# A minibinder at the helical face of a BetI-type repressor

A glutamate sits among valine, methionine and alanine side chains on one helix of our target, a negative charge in an otherwise greasy patch. The target is a BetI-type transcriptional repressor C-terminal domain-containing protein from Nocardiopsis gilva, and the binder is a 73-residue minibinder.

Here is the target: MKRQPPATGALSVSWILLPVGGRGCQYHFKNRRGLLAGAMAYVDERATRYTTPSAEGTGDESGSGRDGSAADLLREIVLREVQDTPEVRGNSAVWGEMRAAAVFDASLRPLVAEATGRWNAALAAIIRDGQSDGSVPSGVDPARAAARLTTMIEGVSSRWLAGVMTTDEAHALLRDAVDAL

And here is the starting binder: GSSRSSRRSLFSGETLVMLFVFAVQGLIKEEGEVSPEEIKEDAKNFIKEFGIDDDELKKEIKDAAKKIIAELE

All structures and binding changes are computed predictions, unconfirmed by measurement.

That glutamate is the target's E97, and the binder meets it with S12 and T15. The binder's second helix lies across target L36, A39, Y42 and V94, while its third runs past target H28 to L36. Each trial makes replacements in the parent, the best design so far.

## The second helix and its flanks

We begin with L to F at position 19 and D to Y at position 42, and the modelled interaction gets weaker. Binder L19 rests on target L36 and V94, and the phenylalanine also reaches A39, M40 and M98. The tyrosine trades target H28 for L35 while keeping F29, and the binder shifts. The added bulk may disturb the fit, though either replacement could be responsible.

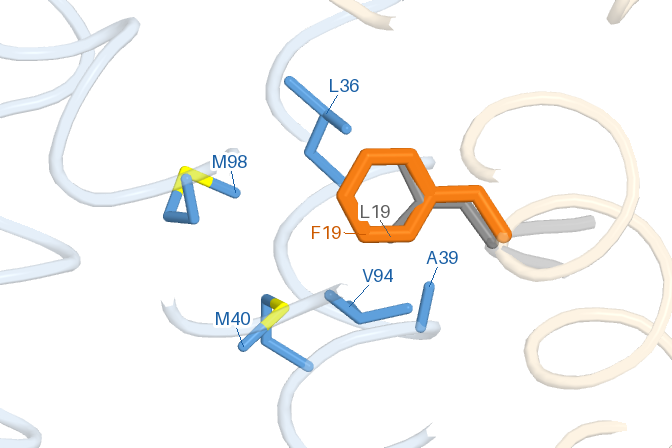
L to F at position 19 beside target L36, A39, M40, V94 and M98, with the old side chain gray, the new one orange and the target's residues blue. Here and below, any dashes link polar atoms that lie close in one sampled model; the text follows the consensus of the predictions, so the two can differ.

Next come S to Y at position 12 and Q to D at position 25. Predicted affinity falls sharply. In the parent, S12 hydrogen-bonds to target E97 from a loop, and Q25 lies against target Y42. The variant cannot be placed reliably, so we have no new contacts to read and cannot divide the blame.

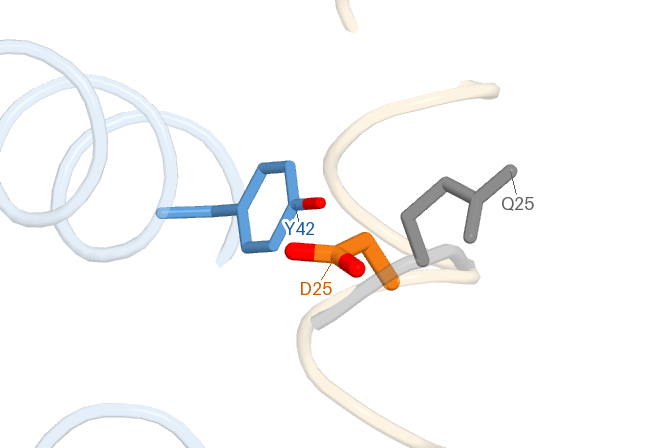
Q to D at position 25 near target Y42, with the variant laid onto the parent's pose.

With R to E at position 7 and F to W at position 22, predicted affinity holds about level. The first helix gives up its salt bridge to target D105. The tryptophan keeps target Y42 and V43 but exchanges A39 and R46 for N91 and V94. Both replacements may be harmless, or their effects may cancel. The parent stays.

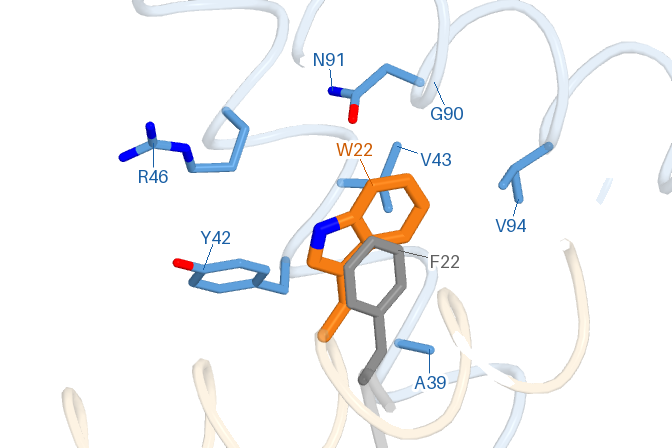
F to W at position 22 among target A39, Y42, V43, R46, G90, N91 and V94.

Pairing S to D at position 12 with E to N at position 49 is predicted to destabilize the complex severely. Again the variant finds no dependable position. Aspartate would put a negative charge beside target E97, and asparagine may be too short to reproduce E49's contact with target N31 and its hydrogen bond to the R32 backbone. Either is plausible, and we keep neither.

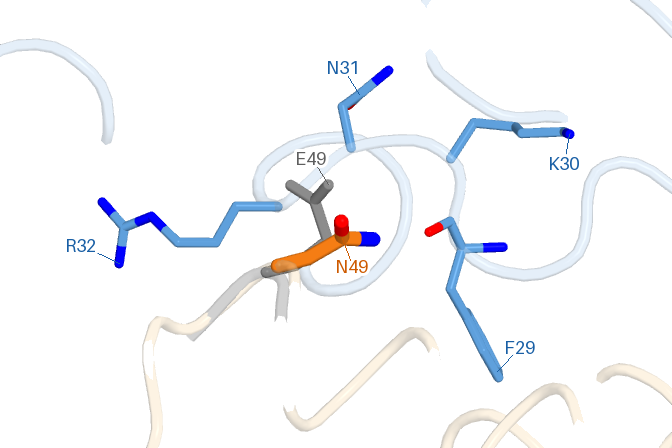
E to N at position 49 near target F29, K30, N31 and R32, with the variant laid onto the parent's pose.

## The third helix and the loop around target F29

Now we try F to M at position 50, and the predicted effect is positive. Both side chains touch target R32, L35 and L36, so the difference may be that flexible methionine settles into this patch more easily than a rigid ring. Along the same helix, binder E41 gains contact with target Y27, and D42 hydrogen-bonds to the H28 backbone. M50 joins the parent.

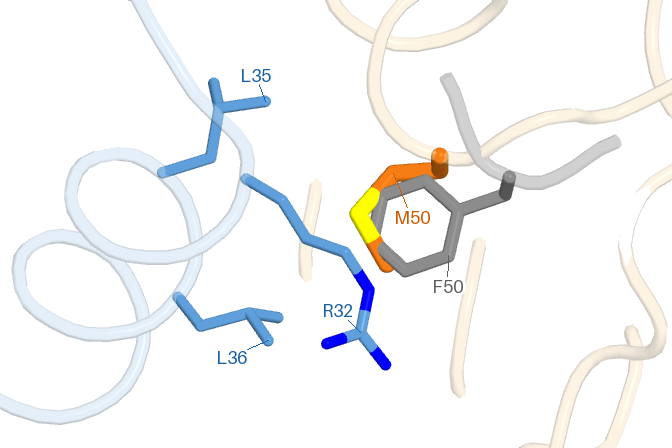
F to M at position 50 against target R32, L35 and L36.

Together, G to A at position 26 and D to N at position 42 are predicted to boost binding greatly. Glycine only grazes target Y42, whereas alanine sits against target G38, where the lack of a side chain leaves room for a methyl group. Alanine also generally steadies a helix. At 42, the neutral amide stays on target F29 but gives up the aspartate's hydrogen bonds to H28, and the binder moves away from that histidine. We cannot separate the contributions, and both replacements go forward.

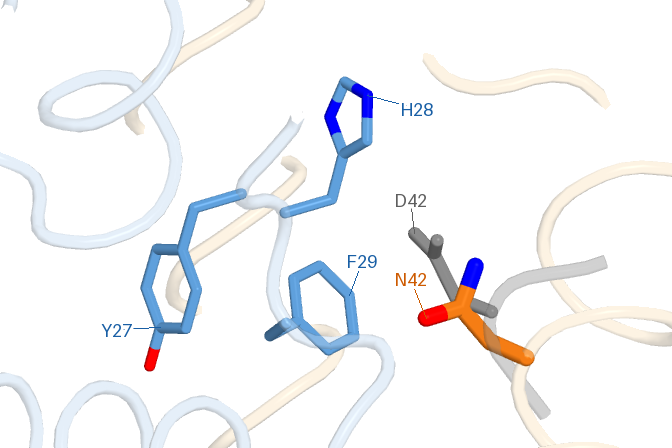
D to N at position 42 beside target Y27, H28 and F29.

For N to L at position 45, the modelled interaction is essentially unchanged. Asparagine only brushes target F29, K30 and L35, while leucine makes fuller contact with K30 and L35. The binder shifts, and its A23 and N42 lose touch with F29. Extra nonpolar surface seems to buy little here, so N45 stays.

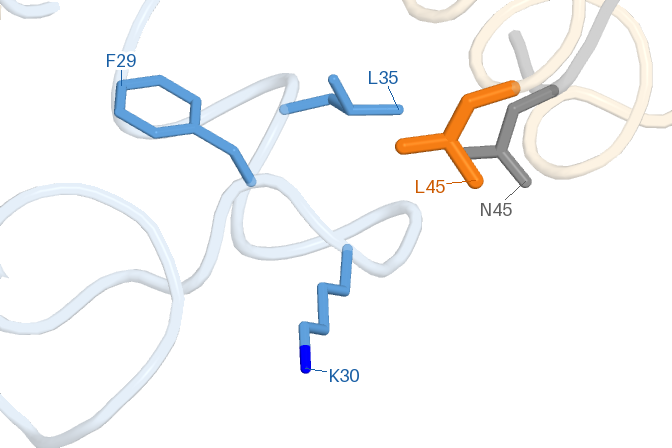
N to L at position 45 near target F29, K30 and L35.

## The binder's N-terminal stretch

S to G at position 12 is predicted to diminish binding. Glycine preserves the backbone hydrogen bond to target E97, but the bond from the serine hydroxyl is gone. This time the replacement is made alone, so it suggests that the hydroxyl matters, although glycine may also loosen the loop. We retain serine.

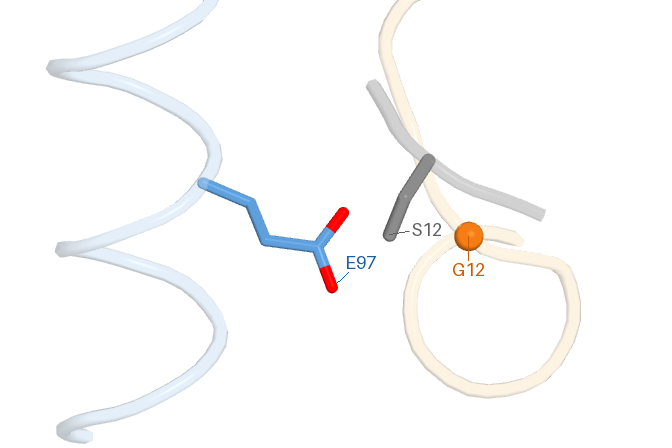
S to G at position 12 beside target E97.

At the tip of the chain, G to P at position 1 leaves predicted affinity much where it was. Neither residue makes lasting contact with the target, and the parent stands. Notice that A23 and N42 lose target F29 even here, so that loss alone is a poor explanation for any outcome.

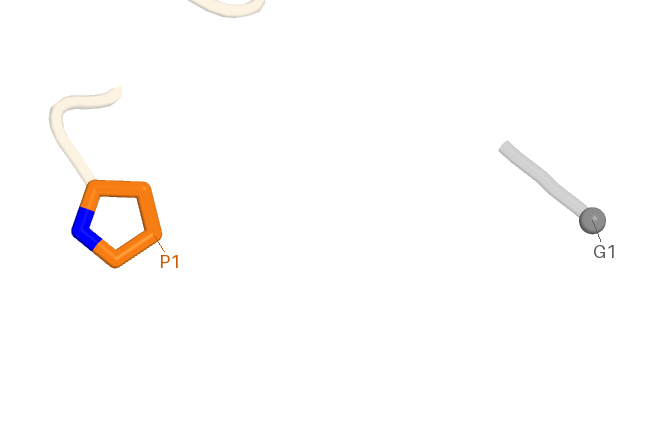
G to P at position 1, with the parent laid onto the new pose and no target residue close enough to draw.

## Around target G38, K30 and Y42

When we make A to I at position 26, the modelled interaction gets much weaker. The isoleucine leaves target G38 and lies against F29 and Y42, while binder I68 and E71 pick up target L17. A branched side chain is probably too large for the space over G38, and the new contacts do not compensate. Alanine remains.

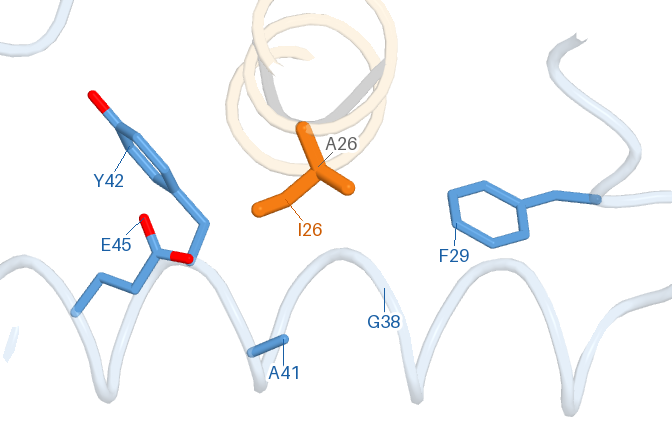
A to I at position 26 among target F29, G38, A41, Y42 and E45, with the parent laid onto the new pose.

The predicted effect of N to D at position 45 is strongly negative. Aspartate only skims target L35, the binder shifts, and binder K29 loses contact with target E45. These small changes do not account for so large a loss. Since neutral asparagine and leucine are both tolerated, the charge is a likely culprit, perhaps because the binder's own E41 and E49 lie a helical turn to either side. We set it aside.

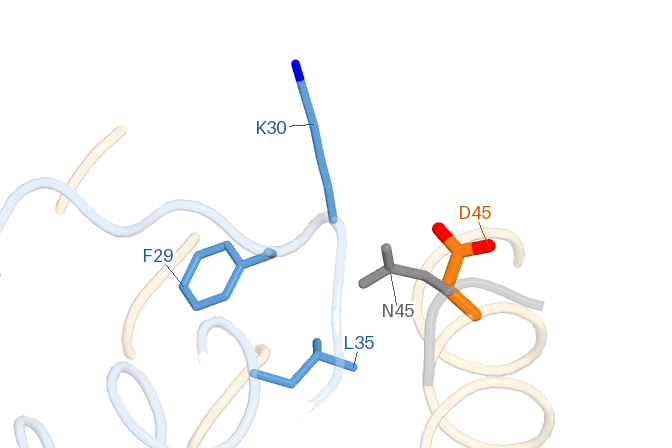
N to D at position 45 near target F29, K30 and L35.

Predicted affinity also falls steeply with F to I at position 22, so the parent is unchanged. Isoleucine touches the same target residues as phenylalanine: A39, Y42, V43 and R46. Elsewhere, however, binder L19 loses target L36 and M50 loses L35. Branching close to the backbone may seat the helix less well.

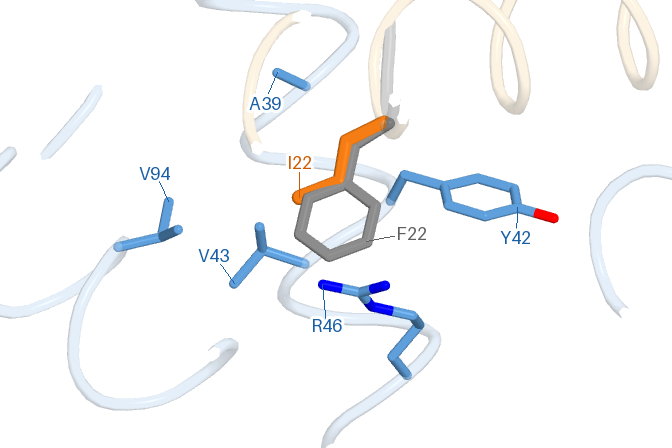
F to I at position 22 among target A39, Y42, V43, R46 and V94, with the parent laid onto the new pose.

At the same site, F to N at position 22 is predicted to stabilize the complex. Asparagine still touches target A39, Y42 and V43, and as the binder shifts it forms a hydrogen bond with R46. An amide can accept a bond from arginine, which may be its advantage over the phenylalanine, tryptophan and isoleucine we have seen here. N22 enters the parent.

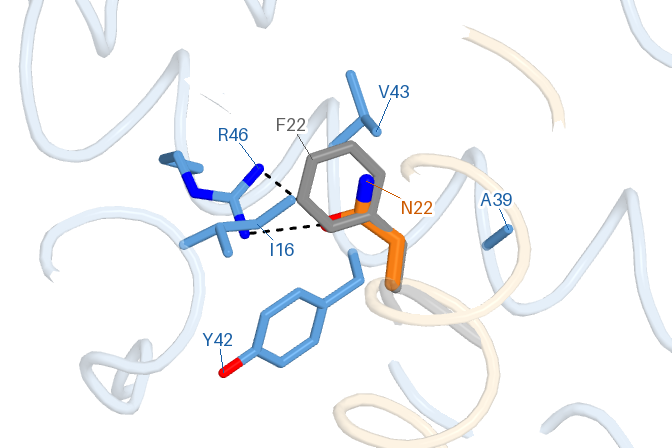
F to N at position 22 among target I16, A39, Y42, V43 and R46, with the parent laid onto the new pose.

## The first helix and the sides of the second

We combine R to F at position 7 with L to A at position 27, and the modelled interaction weakens substantially. In this parent R7 has no stable partner, while the phenylalanine reaches target R32, L36 and L108. Alanine at 27 still touches target F29 but offers much less surface than leucine. The ring could be intruding, or the smaller residue could leave a gap. Neither is kept.

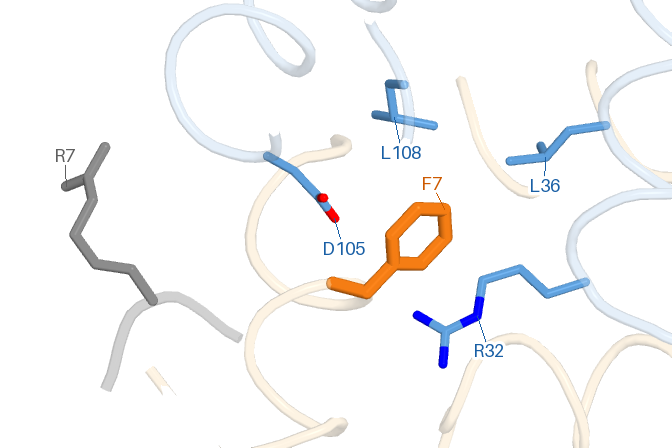
R to F at position 7 near target R32, L36, D105 and L108, with the parent laid onto the new pose.

R to F at position 7, paired with V to I at position 21, has a roughly neutral predicted effect. Here the phenylalanine stays clear of the target, and isoleucine adds target V13 to the valine's contact with I16. The parent stays. This casts suspicion on the loss of L27 in the previous trial, without settling it, because F7 sits differently in the two variants.

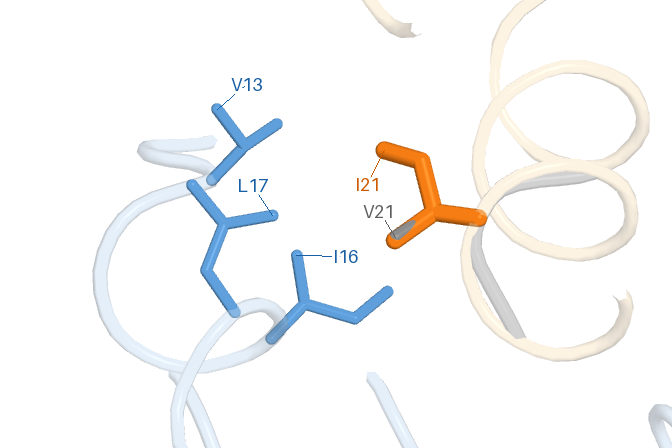
V to I at position 21 beside target V13, I16 and L17.

## The whole interface

The best design overall carries N22, A26, N42 and M50. Its interface is modelled with confidence, and its predicted affinity is far above that of the start.

Its sequence is: GSSRSSRRSLFSGETLVMLFVNAVQALIKEEGEVSPEEIKENAKNFIKEMGIDDDELKKEIKDAAKKIIAELE

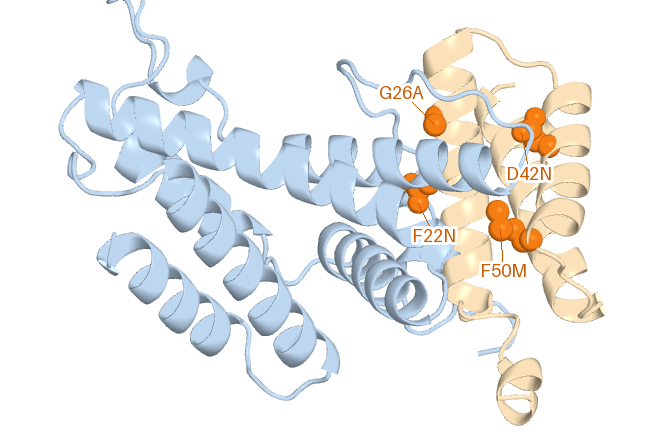
The final complex, with the target pale blue, the binder pale orange and the side chains that differ from the start as orange spheres.

So what does this target want? Around its E97, the predictions favor hydroxyl groups, supplied by binder S12 and T15, though only serine was tested. Nonpolar L10, F11, M18 and L19 cover the neighboring surface, including target V94, M98, A101 and F104. Binder K29 forms a salt bridge with target E45, and E49 bonds to the R32 backbone.

The predictions also favor an amide at binder position 22 facing target R46, a small alanine at 26 over G38, and flexible methionine at 50 against L35 and L36. Asparagine at 42 and leucine at 27 are worth keeping, though their evidence comes from paired replacements. The choices predicted to diminish binding, and so to avoid, are isoleucine at 22 or 26, aspartate at 45, and loss of the serine at 12.